# Designing a minibinder for a CoA-binding protein

The binder covers a patch of helices and loops where aromatic rings and prolines lie among charged side chains. The patch belongs to a CoA-binding protein from Veillonella montpellierensis, and the binder is a 65-residue, three-helix miniprotein.

Target sequence: MTIEEALKKDVVWAVLGATPKENKFGFKLYKRLKSYGYEVYPVNPNAEQVDGDICYSTLTDIPKVVDIVNVVVPEQVGVAAMSECEKLGISTVWLQPGADTDAVINAAKERNINVIIDCVLVQLP

Starting binder: SEEEEALRLMREYYRKIQRLKRRQAESGGSDSEASMKIRVLFTKMFDAIDDFPEEERKRLWERVR

The two are predicted to dock like this:
Amino acid sequence: MTIEEALKKDVVWAVLGATPKENKFGFKLYKRLKSYGYEVYPVNPNAEQVDGDICYSTLTDIPKVVDIVNVVVPEQVGVAAMSECEKLGISTVWLQPGADTDAVINAAKERNINVIIDCVLVQLP
Amino acid sequence: SEEEEALRLMREYYRKIQRLKRRQAESGGSDSEASMKIRVLFTKMFDAIDDFPEEERKRLWERVR
């Protein structure tokens, strides 16, 4: 899946690392996708809501089929998420600046998960 | 101009991000402090141009690299 394909309006997103803290990267990413009209689900085990929407503890808890995961979590969490994506059949991840370490990239590649390295805020200005 | 001053600031943050990425690469990519700083610096770049019209924000992102 290319960046152009990922940005089609029928693509379903999850934001792993969304947060209710409005000054944080994870809030801005979630809000931007939502404001552009994407179907997007926030994932954060430490939050009940993000921007007034129900937040899910894990990708597995999302009640919809997710096409792409936007990753904005620390390295260890990002690596673990690649196993979850594999189990759920999520075959594309979008690694945000700071989440694109070699360990996360290699964990995705080992599981045949397509990796996009870019920033949603740059692509949706 | 306001656009040129914003670009100068964005480029300052971008250079800091590139230095942090080089440090991460030298340490095998496991520098969690660098990862956090990169996220903060990217957020600052975004905040610096948030008030600009969409077409100006697109130009600034193209020019900062």
């Amino acid at each position: 899946m290319t960046i152009e394909e990922a940005l089609k309006k029928d693509v379903v997103w999850a934001v792993l690392g969304a947060t209710p803290k409005e000054n944080k990267f994870g809030f801005k990413l979630y809000k931007r996708l939502k404001s552009y009209g994407y179907e997007v689900y926030p994932v954060n085990p430490n939050a009940e809501q993000v921007d007034g929407d129900i937040c899910y503890s894990t990708l597995t808890d999302i009640p919809k089929v997710v096409d792409i995961v936007n990753v904005v979590v620390p390295e260890q969490v990002g690596v673990a998420a690649m196993s979850e994506c594999e189990k759920l059949g999520i075959s594309t991840v979008w690694l945000q600046p700071g989440a694109d370490t070699d360990a996360v990239i290699n964990a995705a590649k080992e599981r045949n998960i397509n990796v996009i390295i870019d920033c949603v805020l740059v692509q949706l200005p | 101009s306001e656009e040129e001053e914003a670009l100068r600031l964005m480029r300052e943050y971008y250079r800091k991000i590139q230095r942090l990425k080089r440090r991460q690469a030298e340490s095998g990519g496991s520098d969690s402090e660098a990862s956090m700083k990169i996220r903060v610096l990217f957020t600052k770049m975004f905040d610096a141009i948030d008030d600009f019209p969409e077409e100006e924000r697109k130009r600034l992102w193209e020019r900062v690299r």

All structures and outcomes here are model predictions, so experiments might show something different.

## Helix 2 and the loop before it

Binder Phe42 rests against the target's Pro97 and Cys119. Would F42L make the binder better? Probably not; it looks worse. The model no longer places the binder reliably, perhaps because leucine covers less of this nonpolar surface than a ring.

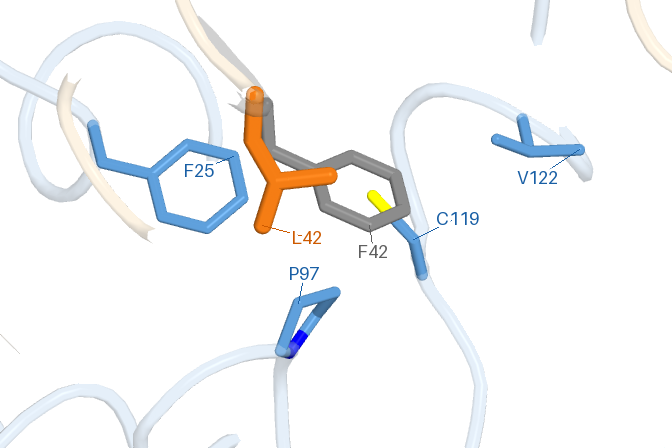
F42L overlaid on the earlier pose near target Phe25, Pro97 and Cys119, with the old side chain gray, the new one orange and target residues blue. Throughout, dashed lines are the polar contacts of just the one model drawn; a bond that most other predictions lack is treated as absent in the text.

Binder Lys44 has no lasting contact with the target. Does K44L make this a better binder? No, a worse one is predicted. The pose becomes uncertain, which the contacts do not explain.

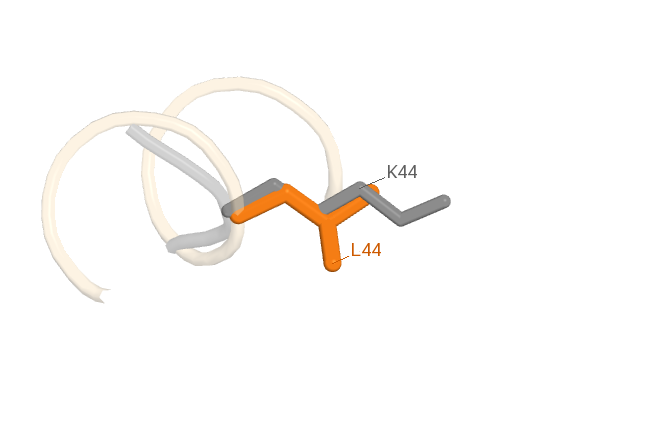
K44L overlaid on the earlier pose, with no target residue close enough to draw.

The next candidate combines G29A, F42W and T43N. Gly29 grazes target Glu75 and Thr101, Phe42 meets target Pro97 and Cys119, and Thr43 leans on target Lys28. Do these changes strengthen or weaken the complex? They strengthen it in the model, and all are kept.

Ala29 makes no stable contact, but Trp42 lies against the target's Phe25, Pro97 and Val122. Asn43 still leans on target Lys28, and hydrogen-bonds to both it and the target's Asn23 backbone. Binder Ser30 and Arg39 gain hydrogen bonds to target Glu75 and the Gly98 backbone, respectively. Binder Ser35 loses its bond to that backbone, and Lys21 its salt bridge to target Asp100. The broader ring and new bonds may help, but no single change can take the credit.

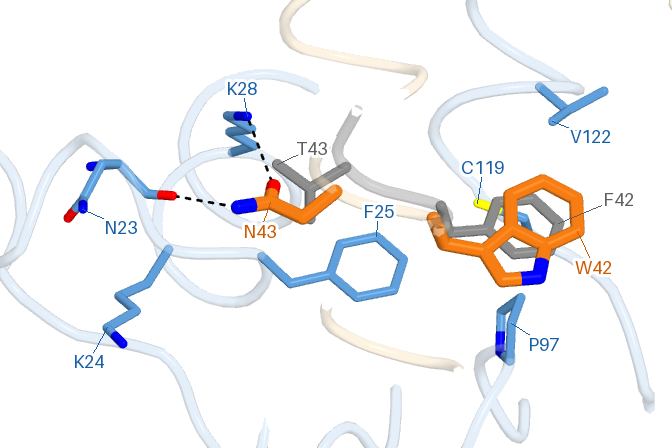
F42W and T43N among target Asn23, Phe25, Lys28, Pro97 and Val122.

## Across the three helices

Besides Asn43's hydrogen bonds, the binder has a salt bridge from Asp47 to target Lys28. Its Arg57 lies against target Pro125 and bonds to that residue's backbone, despite the like charge of target Arg32 nearby. Would N43F, D47P and R57M together make the binder better? Probably not; it looks far worse. No dependable pose emerges. These side chains cannot make the old polar bonds, and proline may distort helix 2, but the causes cannot be separated.

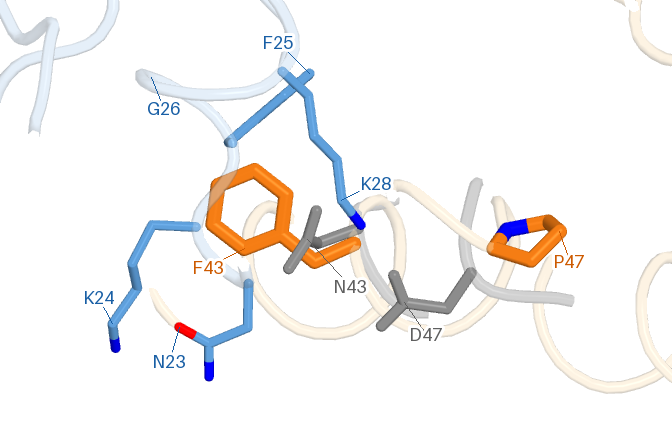
N43F and D47P overlaid on the earlier pose near target Asn23, Phe25 and Lys28.

Lys21, on binder helix 1, now lacks a steady partner. Does K21R make this a better binder? No, it is predicted to be about the same, and lysine stays. Arginine forms a salt bridge with target Asp100, but an exposed ion pair may gain little over contact with water.

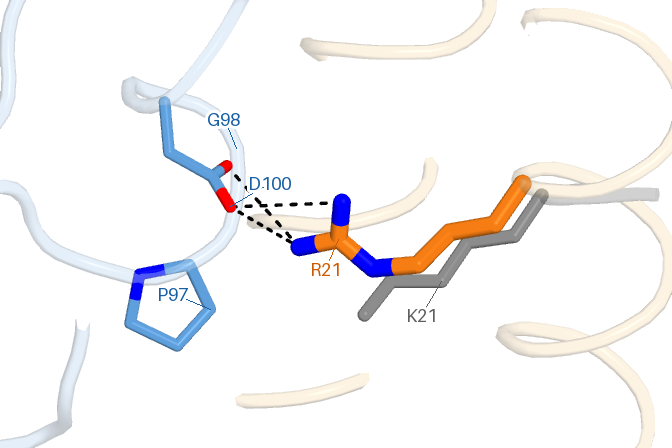
K21R beside target Pro97, Gly98 and Asp100.

Binder Ser35 brushes target Gly98 and Thr101, Ile38 covers target Pro97 and Gly98, and Trp42 spans target Phe25, Pro97 and Val122. Do S35R, I38V and W42N together strengthen or weaken the complex? The prediction is that they weaken it greatly. The binder's placement becomes unclear. Trading a large ring for a small polar group is a plausible cause, though it is not tested alone.

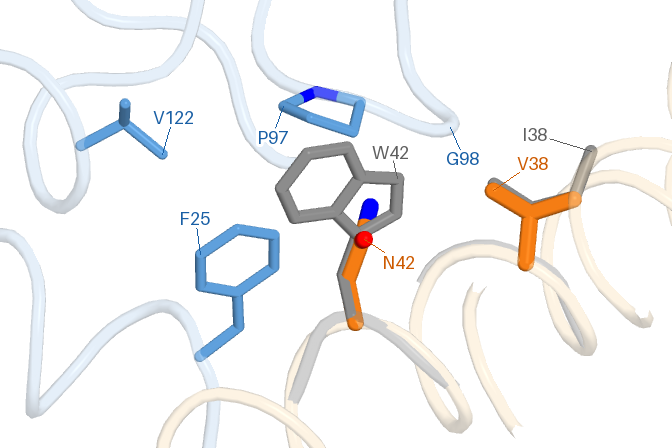
W42N and I38V overlaid on the earlier pose near target Phe25, Pro97, Gly98 and Val122.

Binder Arg57 still holds target Pro125 through packing and a backbone hydrogen bond. Would R57F make the binder better? Probably not; it looks much worse, with no trustworthy pose. Like the methionine tried earlier, phenylalanine has no side-chain hydrogen-bond donor, which suggests that this bond matters more than repulsion from target Arg32.

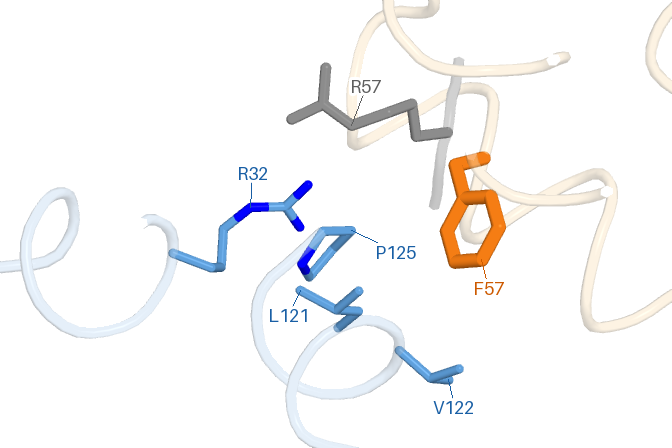
R57F overlaid on the earlier pose near target Arg32, Val122 and Pro125.

## Along helix 2

Binder Ser35 only skims target Gly98 and Thr101. Does S35D make this a better binder? Yes, the model says it does, and this becomes the best design so far. Asp35 sits near the target's similarly negative Glu75, so its contacts do not account for the gain.

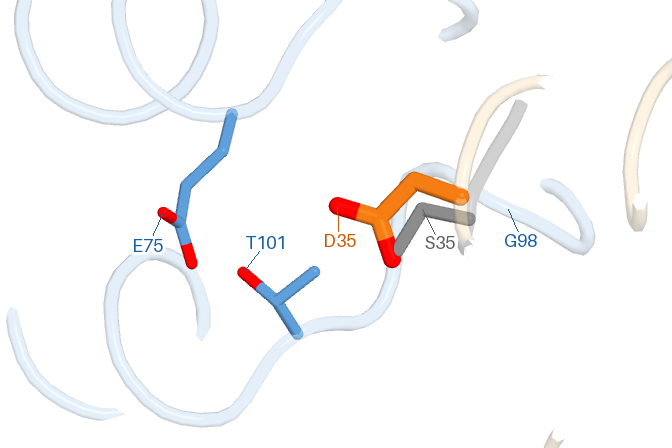
S35D near target Glu75, Gly98 and Thr101.

Binder Phe46 presses against target Phe25, Cys119, Leu121 and Val122. Does F46V strengthen or weaken the complex? It is predicted to strengthen it greatly, and valine is carried forward. Val46 touches only target Leu121, while binder Trp42 now reaches target Cys119. Two large rings one helical turn apart may have crowded each other, with valine leaving the tryptophan room to settle.

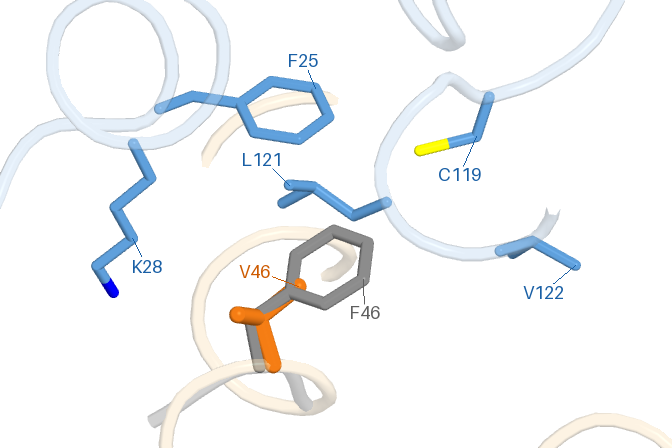
F46V among target Phe25, Cys119, Leu121 and Val122.

## The edges of the interface

On helix 3, binder Glu54 hydrogen-bonds to target Tyr36 and rests on target Pro125. Would E54D make the binder better? Probably not; it looks worse. Aspartate loses the bond and scarcely reaches the proline. It also favors helices less than glutamate, which may contribute.

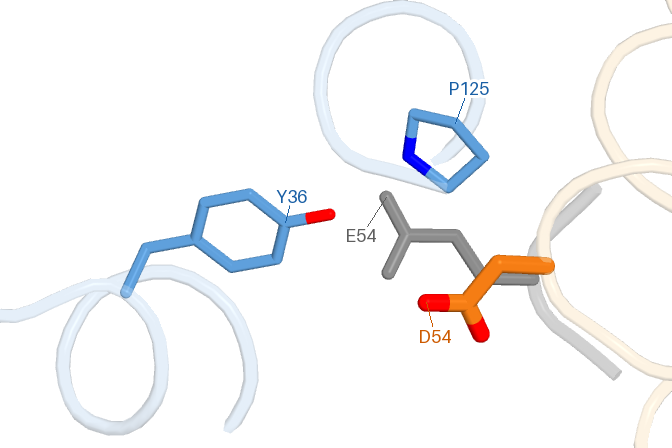
E54D beside target Tyr36 and Pro125.

Binder Lys58 also lies along target Pro125. Does K58R make this a better binder? No, the predicted result is much the same, so lysine remains. Arginine keeps the contact, suggesting that either long side chain serves.

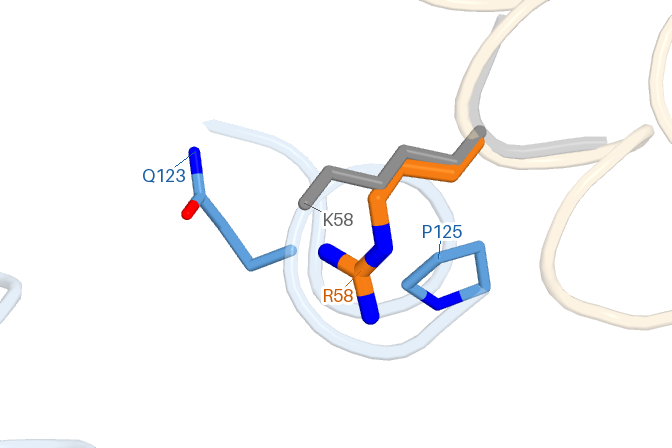
K58R beside target Gln123 and Pro125.

In the best design so far, binder Lys21 just grazes target Asp100. Does K21R strengthen or weaken this version of the complex? It does neither in the model, and is set aside. The salt bridge forms again, apparently adding little.

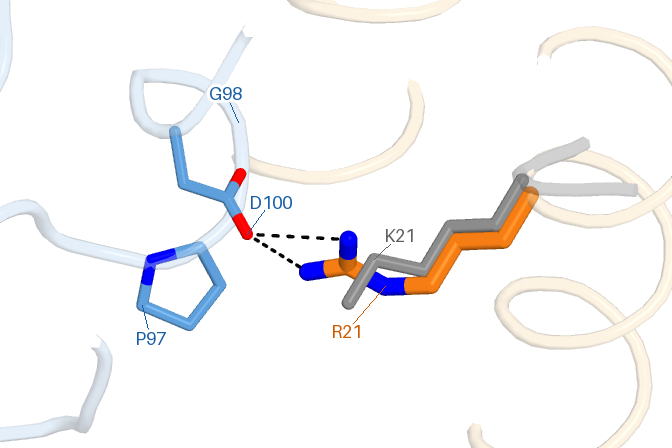
K21R near target Pro97, Gly98 and Asp100.

In the binder's loop, Ser30 hydrogen-bonds to target Glu75. Would S30L make the binder better? Probably not; it looks worse. Leucine touches the glutamate but cannot bond to it, and a greasy side chain is likely a poor partner for that charge.

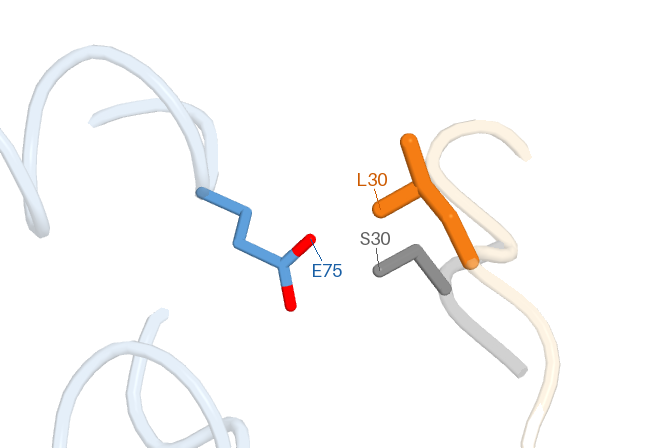
S30L beside target Glu75.

## Facing the target's Phe25 and Gly98

Binder Arg39 lies against target Phe25 and Gly98 and hydrogen-bonds to the latter's backbone. Does R39L make this a better binder? No, a far worse one is expected. Leucine nestles against target Phe25 and Val72 but makes no hydrogen bond, possibly leaving the target's backbone without a polar partner.

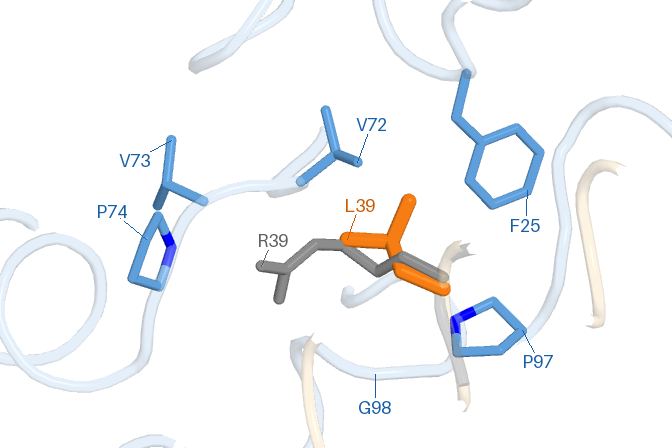
R39L among target Phe25, Val72, Pro97 and Gly98.

Starting again from Arg39 and those same contacts, does R39T strengthen or weaken the complex? Neither, by prediction, and arginine stays. Threonine keeps touching target Phe25 and bonds to the backbone of target Pro97 instead. Together with the leucine result, this suggests that a hydrogen bond to this loop matters more than length or charge.

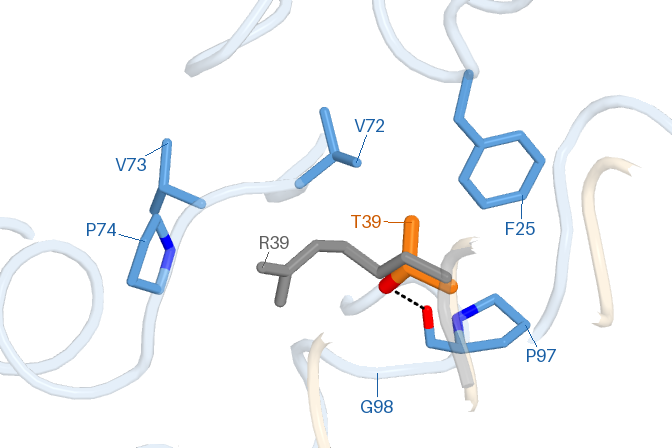
R39T among target Phe25, Val72, Pro97 and Gly98.

## Helices 3, 1 and 2

Binder Glu54 retains its contacts with target Tyr36 and Pro125. Would E54A make the binder better? Probably not; it looks about unchanged, and is not kept. Alanine also loses the bond and only brushes the proline, so those losses alone cannot explain the aspartate result. Alanine's greater preference for helices may be the difference.

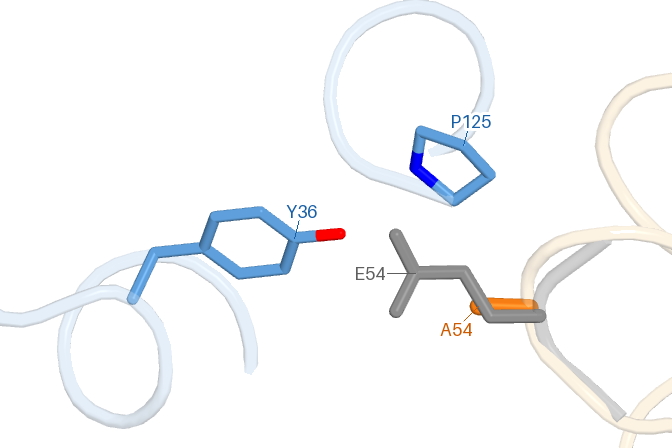
E54A beside target Tyr36 and Pro125.

Binder Glu3, early in helix 1, makes no regular contact with the target. Does E3A make this a better binder? No, the model finds little difference, and glutamate stays. Alanine makes no steady contact either, as suits a position away from the interface.

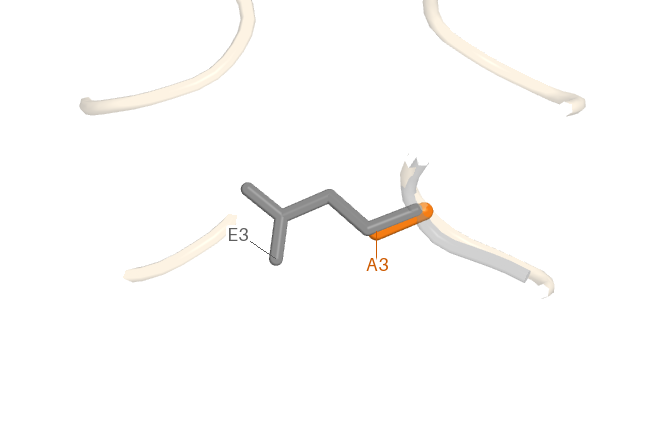
E3A, with no target residue near enough to draw.

Binder Ile38 covers target Pro97 and Gly98. Does I38V alone strengthen or weaken the complex? It is predicted to do neither, so isoleucine remains. Valine keeps both contacts, which hints that it was not the main problem when combined with S35R and W42N.

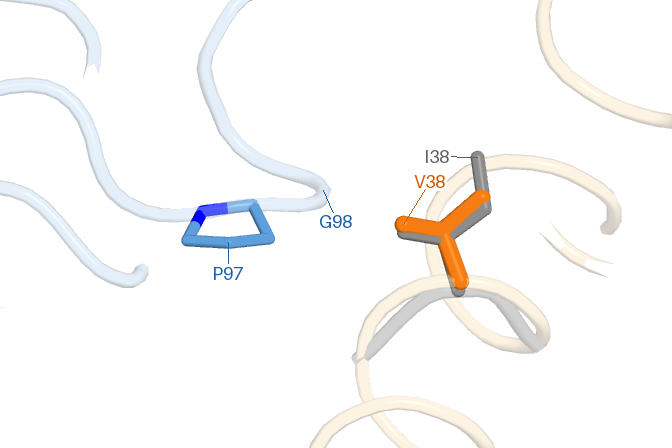
I38V against target Pro97 and Gly98.

## The whole interface

The best design overall carries G29A, S35D, F42W, T43N and F46V. It is predicted to be far better than the start, with a confidently modelled interface.

Final binder: SEEEEALRLMREYYRKIQRLKRRQAESGASDSEADMKIRVLWNKMVDAIDDFPEEERKRLWERVR

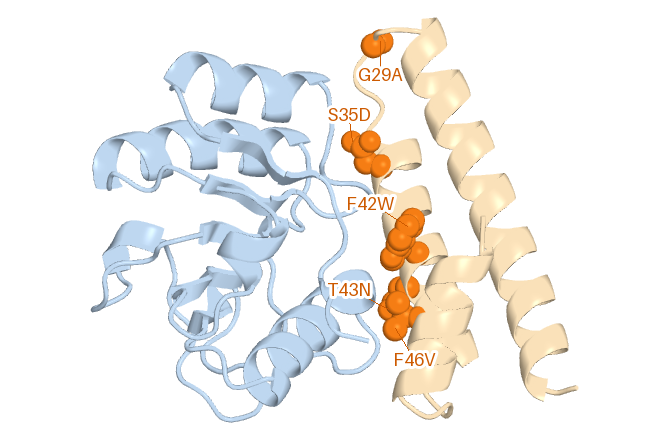
The final complex, with the target pale blue, the binder pale orange and side chains that differ from the start as orange spheres.

The predictions favor a large aromatic at binder position 42, against target Phe25, Pro97 and Cys119, with a small nonpolar neighbor at 46. Isoleucine or valine suits 38, and aspartate is preferred to serine at 35 for unclear reasons. Around this core, they favor hydrogen-bonding side chains: serine at 30 for target Glu75, arginine or threonine at 39 for the target's Pro97–Gly98 backbone, and arginine at 57 for the backbone of target Pro125. Binder Asn43 and Asp47 hold target Lys28, and Trp61 covers target Val122, though their individual worth is untested.

The predictions argue against leucine at binder positions 30, 39, 42 and 44, phenylalanine at 57, aspartate at 54, and large rings at both 42 and 46. More contacts are no guarantee of improvement: the largest predicted gain comes from a smaller side chain that touches less of the target.